The target is a cyclophilin-like domain-containing protein from Candidatus Lokiarchaeota.

Target sequence: MSQAEIPIKIVLFGIGMIKGKIIRHISPLSADAIIDKLPLVLRGRFSFGSKKYWTLPGVEIYRGRSERSDKEGRKGDIMYNPKSDELLFLLEDQTFPNKVNKIGVVESNLELILNARNGLNTKIKRDFT

Its site spans strands and loops. The target's strands contribute the basic residues R43, R45, K123 and K125, while its loops present two aromatic rings, F13 and F48, and the stretch from R117 to G119. The binder is a 73-residue minibinder with an N-terminal loop and two helices.

Starting design: QDFDEEDYSPEYMQRVLRIQQSFDEFEQYLLELANIGNRPEAEAIFYRAQEENDRILDRLFEREIRRLEALAQ

Predicted starting complex, target first:
């Protein structure tokens, strides 16, 4: 484990690219499992009538709640929801009905997600630049 | 295979966009239905339609990936 923070790119097909990082020490088991599966392409979605966060279901890491899991998330957080096996990209501060694992943060271009449509393919990959 | 967005054909991208736009229009109709007091029904319809829409998009994506993999050989 040579890096504590892993830079990533989040590609919204047909829209653009978002930069972020995985922060391994917050939820290490979830973070490391996700890093091991990169690159990922998942079909993203919003909830019915809401653009508070962008969801990528079907991550298939099957990690439980971390010791630092919390119901609270902040705008820009990248979180893993262990109840639903989903990655979440928060566009606003949000309280969830269950505890979720923070795994990183978006660093730039978060607002591009507002242009996304339900069903948009979203790719997450390491940023080696 | 790690394909970039520019590898996908314009025809594929356009068809995906049209399906996504149609679904957005359907969601707006369901939100109007929810606003007049039918929210649980509107939500149920939305998530069922989203699952169907995702299956359609998945089939298109799988076809496009197979096309690209064949070209890469």
């Amino acid at each position: 484990m040579s890096q504590a923070e892993i830079p990533i790119k989040i590609v919204l097909f047909g829209i653009g690219m978002i930069k972020g990082k995985i922060i391994r020490h917050i939820s290490p088991l979830s973070a490391d499992a996700i890093i091991d599966k990169l690159p990922l392409v998942l079909r993203g979605r919003f909830s019915f009538g809401s653009k508070k966060y962008w969801t990528l279901p079907g991550v298939e890491i099957y990690r439980g709640r971390s010791e630092r899991s919390d119901k609270e998330g902040r705008k820009g957080d990248i979180m893993y929801n262990p109840k639903s096996d989903e990655l979440l990209f928060l566009l606003e501060d949000q309280t969830f009905p269950n505890k979720v694992n923070k795994i990183g943060v978006v660093e730039s271009n978060l607002e591009l997600i507002l242009n996304a449509r339900n069903g948009l393919n979203t790719k997450i990959k390491r940023d080696f630049t | 295979q790690d394909f970039d967005e520019e590898d996908y054909s314009p025809e594929y991208m356009q068809r995906v966009l049209r399906i996504q736009q149609s679904f957005d229009e359907f969601e707006q109709y369901l939100l109007e239905l929810a606003n007049i007091g039918n929210r649980p029904e509107a939500e149920a319809i939305f998530y069922r339609a989203q699952e169907e829409n995702d299956r359609i998009l998945d089939r298109l994506f799988e076809r496009e990936i197979r096309r690209l993999e064949a070209l890469a050989q």

Every structure and effect described here comes from computational prediction, and none has been measured. Each design is made from the best one so far, the incumbent, and compared with it.

The first design combines F46R and F61Y in helix 2. Binder F46 rests against target F48, while F61 only grazes target R43 and N121. The pair is predicted to be strongly deleterious, and no reliable pose emerges. Losing the contact between aromatic rings is a plausible cause, although the two edits cannot be separated.

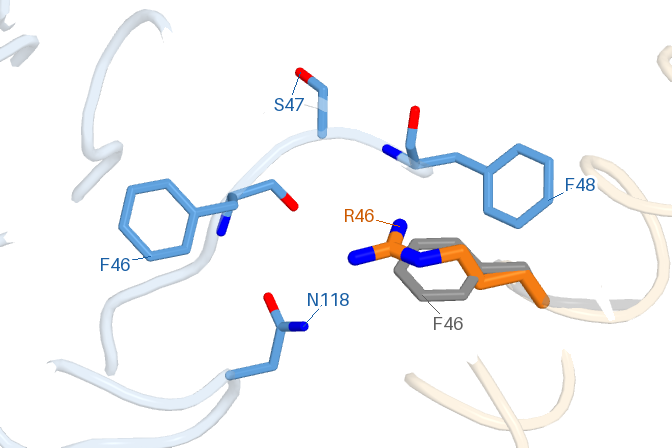
F46R, overlaid on the incumbent's pose near target F46, S47, F48 and N118, with the old side chain gray, the new one orange and target residues blue. Here and below, any dashes link polar atoms that lie close in one sampled model; the description keeps to bonds found in a majority of the models.

Q20R replaces a helix 1 glutamine that lies against target R117. The design ranks far worse, and its placement on the target is uncertain. The likely difficulty is a long, positively charged side chain brought up to another arginine.

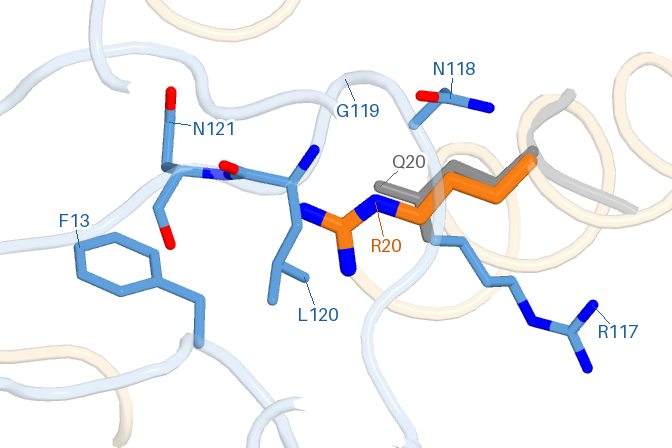
Q20R, overlaid on the incumbent's pose near target R117, N118, G119 and L120.

E27R reverses the charge of a helix 1 residue that touches target F48 and hydrogen-bonds to target N118 and the G49 backbone. The edit is expected to hurt. The arginine bonds instead to the target backbone at S47 and F48, but sits near target K51. Binder L31 loses contact with target G49, as do binder R39 and A42 with target F48, suggesting both charge repulsion and a loosened fit around this loop.

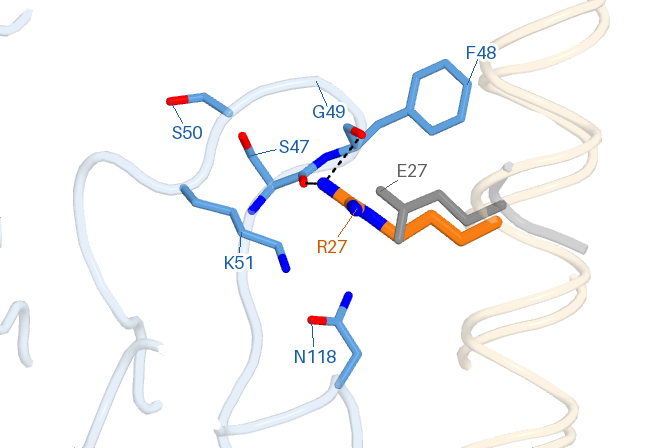
E27R beside target S47, F48, G49, K51 and N118.

In helix 2, E43W puts tryptophan in place of a glutamate that flanks target F48. This is predicted to destabilize the complex severely. No dependable pose results, but the indole may be too bulky for a place where several binder side chains already surround the target ring.

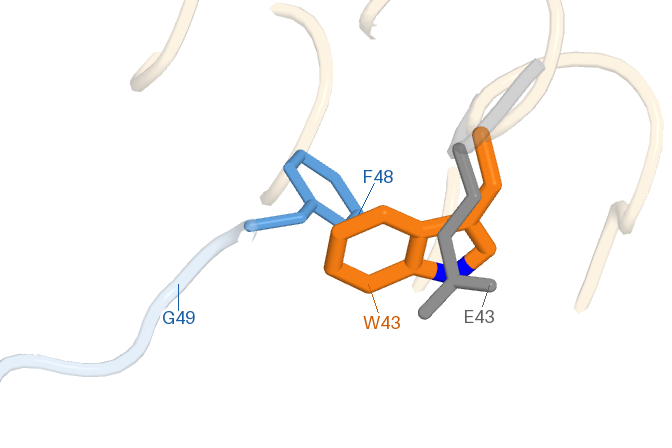
E43W, overlaid on the incumbent's pose near target F48 and G49.

F46H exchanges the binder phenylalanine that meets target F48 for histidine. The design underperforms in silico by a wide margin and has no well-defined pose. A smaller, more polar ring probably cannot supply the same hydrophobic surface.

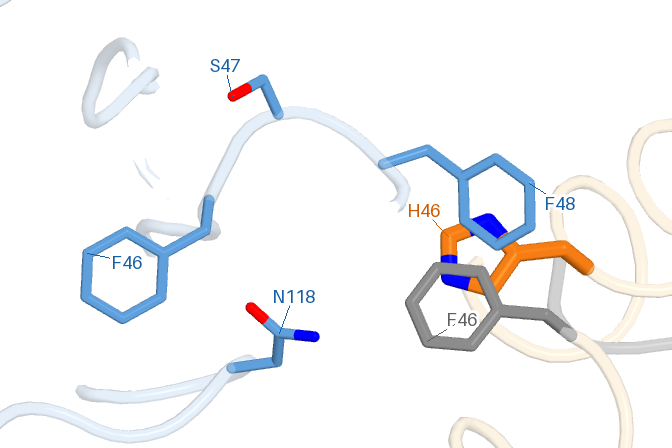
F46H beside target F46, S47, F48 and N118.

E5P and Y47E alter two separate patches. In the binder's loop, E5 touches target F13 and hydrogen-bonds to the target G14 backbone; in helix 2, Y47 lies against target F48 and bonds to its backbone. Together the edits rank far worse, leaving the pose unresolved. Each removes a side chain able to bond with the target backbone, so either could be responsible.

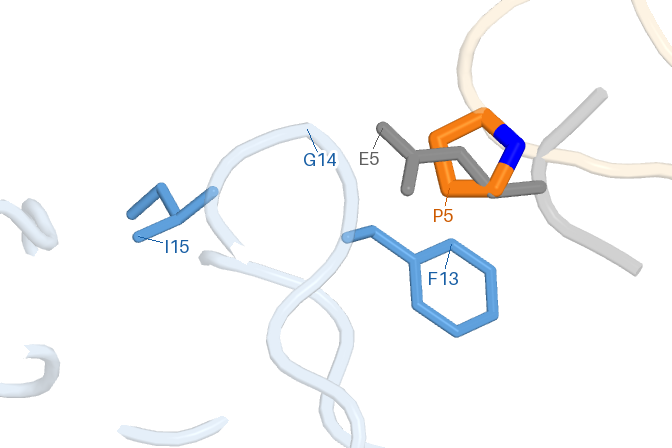
E5P beside target F13, G14 and I15.

Q21W enlarges a helix 1 residue in contact with target R117. The edit is expected to hurt greatly. Tryptophan can stack on arginine when the geometry allows, but there is no trustworthy pose here, and so no contacts to explain the result.

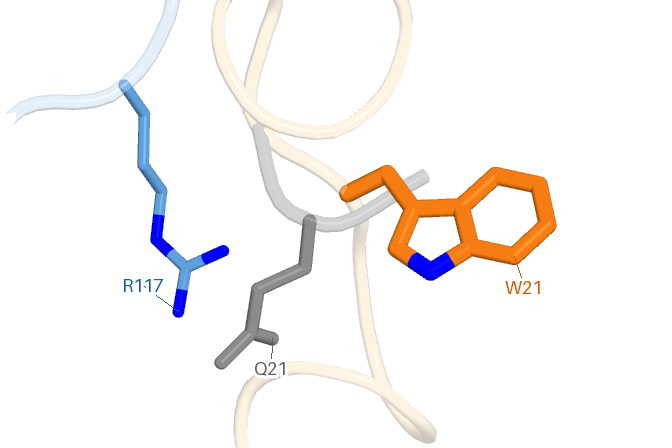
Q21W, overlaid on the incumbent's pose near target R117.

The next design pairs Q20A with R63Q. Binder Q20 leans on target R117, whereas R63, in helix 2, has no lasting contact with the target. This design outperforms the start in silico and becomes the incumbent, carrying both edits forward. A20 touches target R117 and L120, and binder Q21 gains a hydrogen bond to R117, although binder L57 loses contact with target R43. A small, helix-favoring residue may let helix 1 settle closer, but a contribution from R63Q cannot be excluded.

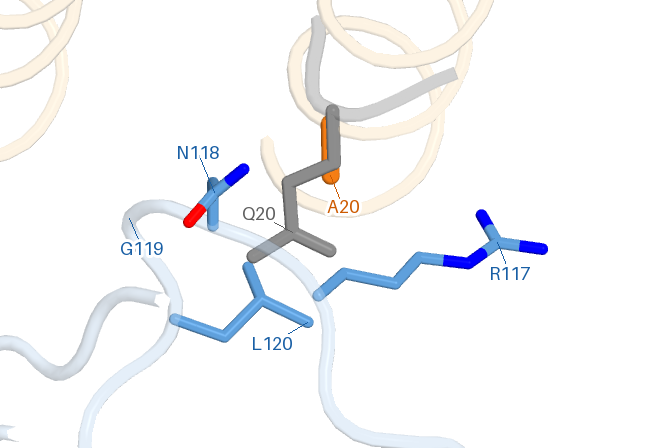
Q20A beside target R117, N118, G119 and L120.

E5P and Y8F change two loop residues that both touch target F13, with E5 also bonding to the target G14 backbone. The combination is predicted to be highly deleterious. Both new residues still meet F13, and P5 also reaches target V11, but the bond to G14 is gone. That loss, or proline's constraint on the loop, may outweigh the contacts gained elsewhere with target R43 and N121.

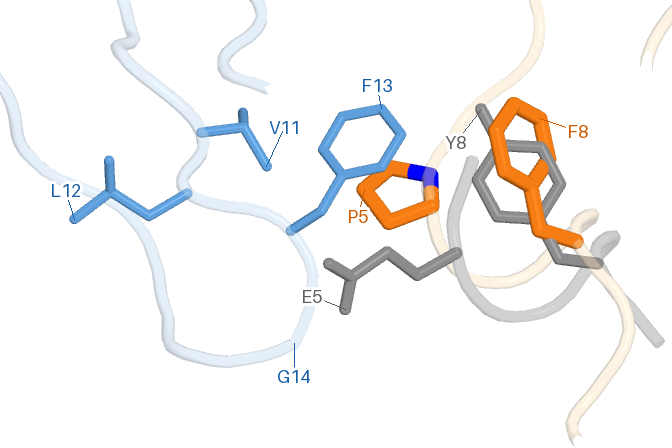
E5P and Y8F beside target V11, L12, F13 and G14.

Y8F alone removes just the hydroxyl from a ring that rests on target F13. It is predicted to be beneficial and joins Q20A and R63Q in the incumbent. F8 keeps the ring contact, while binder D2 gains contact with target P39, binder Y12 bonds to target N121, and binder F46 reaches target S47. Hydrogen bonds to target R117 and R45 lapse, as does the contact with target L120. The less polar ring probably suits this hydrophobic patch, and the comparison points to E5P as the liability in the preceding design.

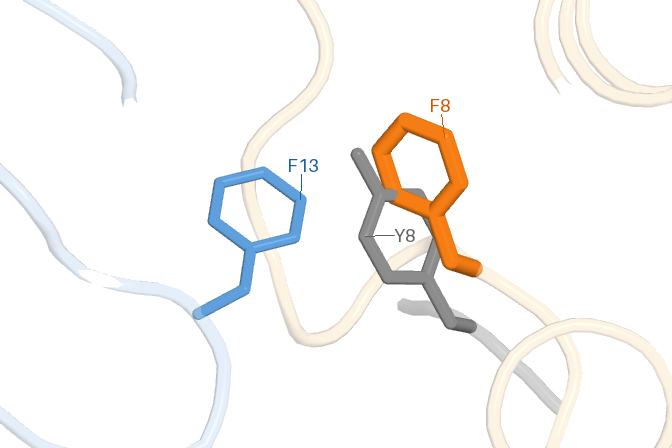
Y8F beside target F13.

L57N puts a polar amide in place of a helix 2 leucine that lies across target R43 and G119. The design ranks far below the incumbent and cannot be placed reliably. Leucine probably covers the glycine and the aliphatic stem of the arginine in a way that asparagine, also a poorer helix former, cannot.

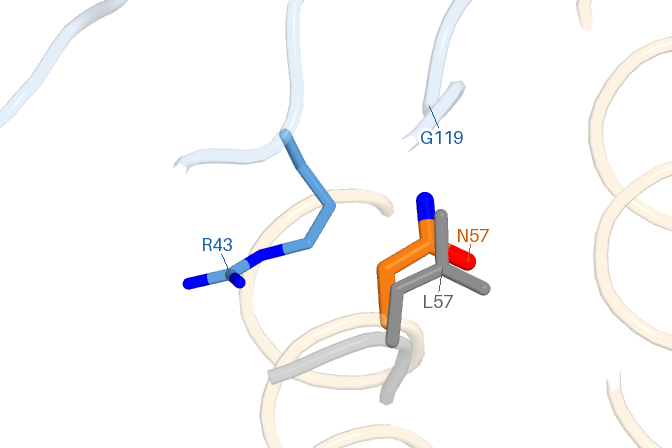
L57N beside target R43 and G119.

F23H alters the helix 1 ring that sits against target N118. A large destabilization of the complex is predicted. H23 still touches N118, but helix 2 loses contacts with target S47 and R43, along with the hydrogen bond from binder Q50 to the target F46 backbone. The phenylalanine may therefore help position both helices.

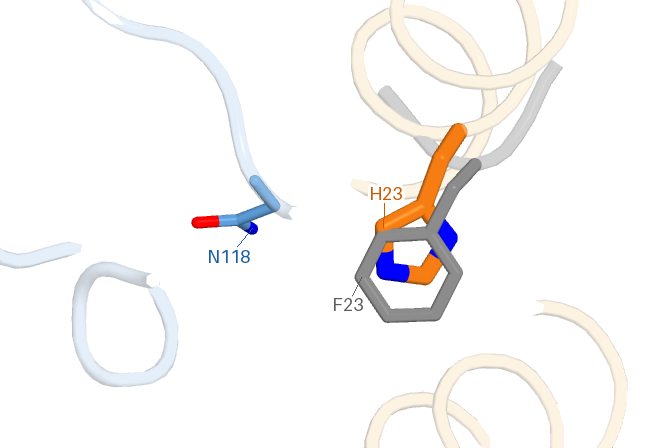
F23H beside target N118.

Q21D is then combined with L57N. In the incumbent, Q21 only brushes target R117, and L57 covers target R43 and G119. The two edits are expected to hurt substantially. D21 forms a salt bridge with R117, and N57 keeps R43 but loses G119, while binder F61 parts from R43. Since L57N ranks far worse by itself, it is the likely cause, and the new salt bridge does not compensate.

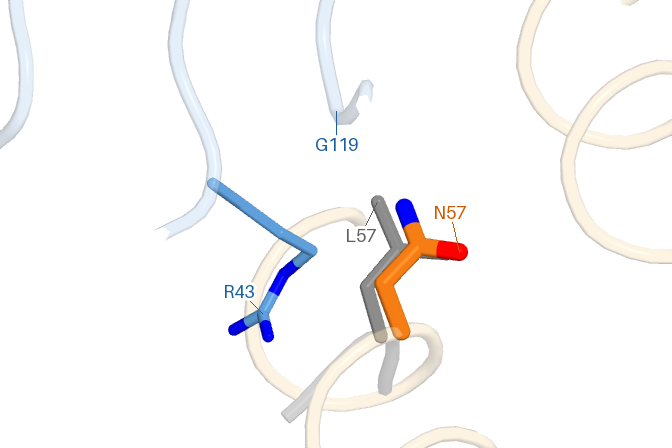
L57N with target R43 and G119.

F46W places a larger ring where the binder meets target S47 and F48. In silico, the design underperforms badly. W46 retains both contacts, but neighboring Y47 loses its packing and hydrogen bond with target F48, and binder Q50 loses its bond to the target F46 backbone. The indole appears to crowd its neighbors. Taken with the arginine and histidine designs, this suggests that the position needs both the size and the nonpolar character of phenylalanine.

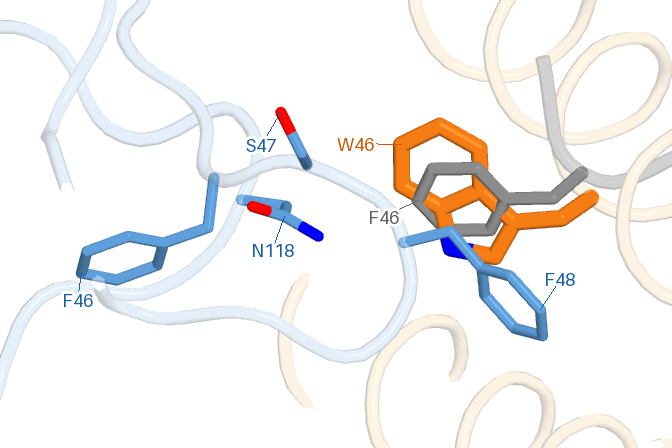
F46W beside target F46, S47, F48 and N118.

D4E adds a methylene to the loop aspartate that forms salt bridges with target K123 and K125. The edit is predicted to be deleterious. The bridges survive, but binder D2 leaves target P39 and helix 2 trades some contacts for others. The longer side chain may shift the loop, though the contacts give no clear explanation.

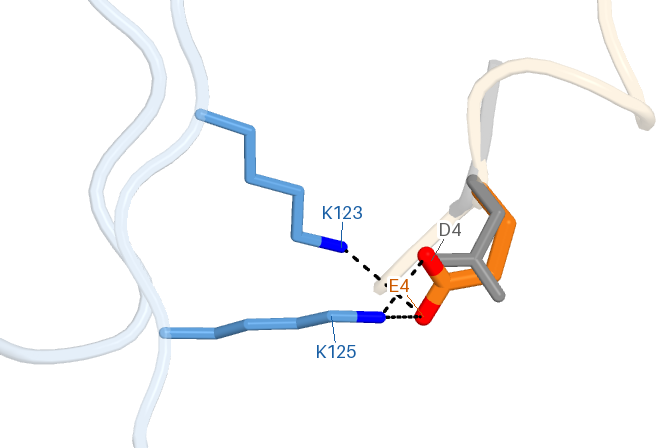
D4E beside target K123 and K125.

M13F replaces a helix 1 methionine that touches the target's F13. This design ranks worse. The new ring keeps that contact, while binder D2 loses target P39 and the contacts of helix 2 rearrange. Flexible methionine may fit this space more easily than a rigid ring.

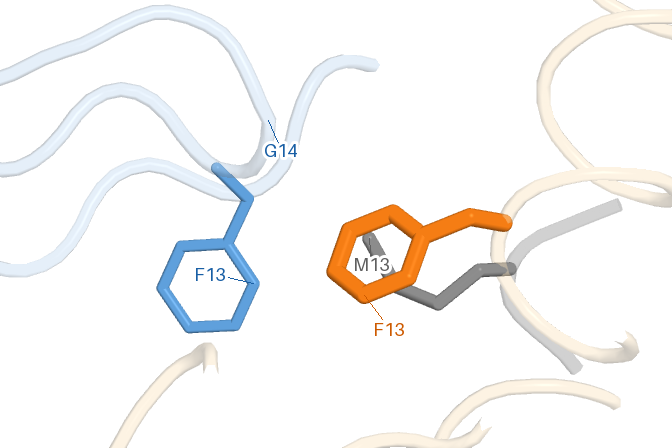
Binder edit M13F beside target F13 and G14.

Y47E, now on its own, replaces the tyrosine that both lies against target F48 and bonds to its backbone. It is predicted to destabilize the complex greatly. E47 makes no persistent contact with the target, and binder D4 loses its bridge to target K125, although helix 1 gains hydrogen bonds to target N118. Glutamate offers neither an aromatic face nor a hydroxyl donor, which probably accounts for the result.

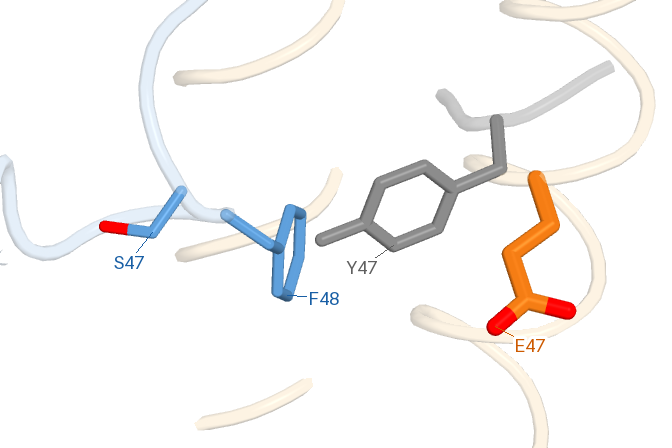
Y47E beside target S47 and F48.

L17D and Q21D introduce acids at two helix 1 positions that make only glancing contact with target R117. The design underperforms the incumbent in silico. D21 forms a salt bridge with R117, D17 remains marginal, and binder F61 loses target R43 amid other shifts in helix 2. Aspartate's low helix propensity may cost more than the bridge returns, but neither edit is isolated.

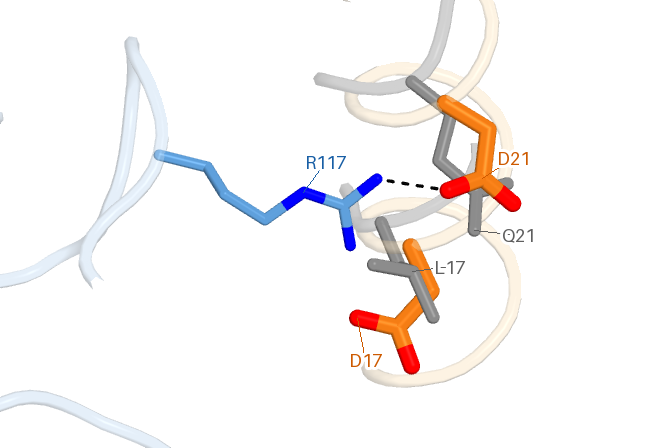
Q21D and L17D beside target R117.

The best design overall carries Y8F, Q20A and R63Q. It ranks far better than the start, and its interface is predicted with confidence.

Final design: QDFDEEDFSPEYMQRVLRIAQSFDEFEQYLLELANIGNRPEAEAIFYRAQEENDRILDRLFEQEIRRLEALAQ

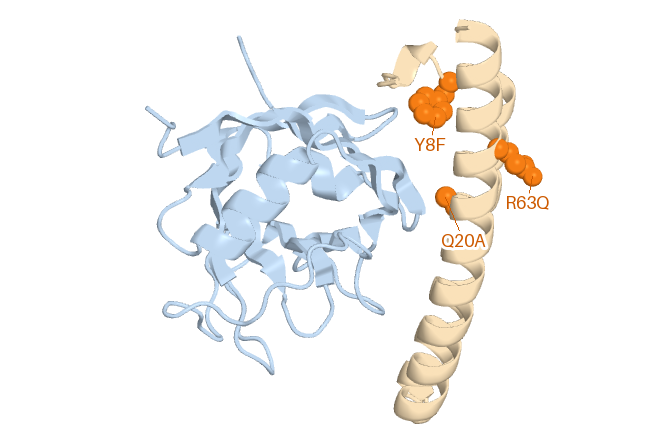
The whole final complex, with the target pale blue, the binder pale orange and the side chains that differ from the start as orange spheres.

The predictions favor a binder that encloses target F48 between two helices, with phenylalanine at binder position 46, tyrosine at 47 and glutamate at 27, the latter two also bonding to the target backbone. Beside this pocket they favor binder F23 against target N118 and binder L57 across target R43 and G119. Facing target R117, a small residue appears to suit position 20, though alanine is tested only together with R63Q. Target F13 is best served by binder F8, a flexible M13, and an E5 that keeps its bond to the target G14 backbone. Binder aspartates complement the basic surface, with D2 and D4 at target K123, D4 also at K125, D24 at R117, D54 at R45 and D58 at R43.

The predictions disfavor arginine at binder positions 20 and 27, near the target's own positive charges, as well as tryptophan at 21, 43 or 46, proline at 5, and more polar replacements at 23, 46, 47 or 57. They also prefer the shorter acid at position 4. Neither design with an added salt bridge from position 21 ranks better, so the modelled preference is for preserving close, well-sized nonpolar packing and hydrogen bonds to the target backbone before adding charge.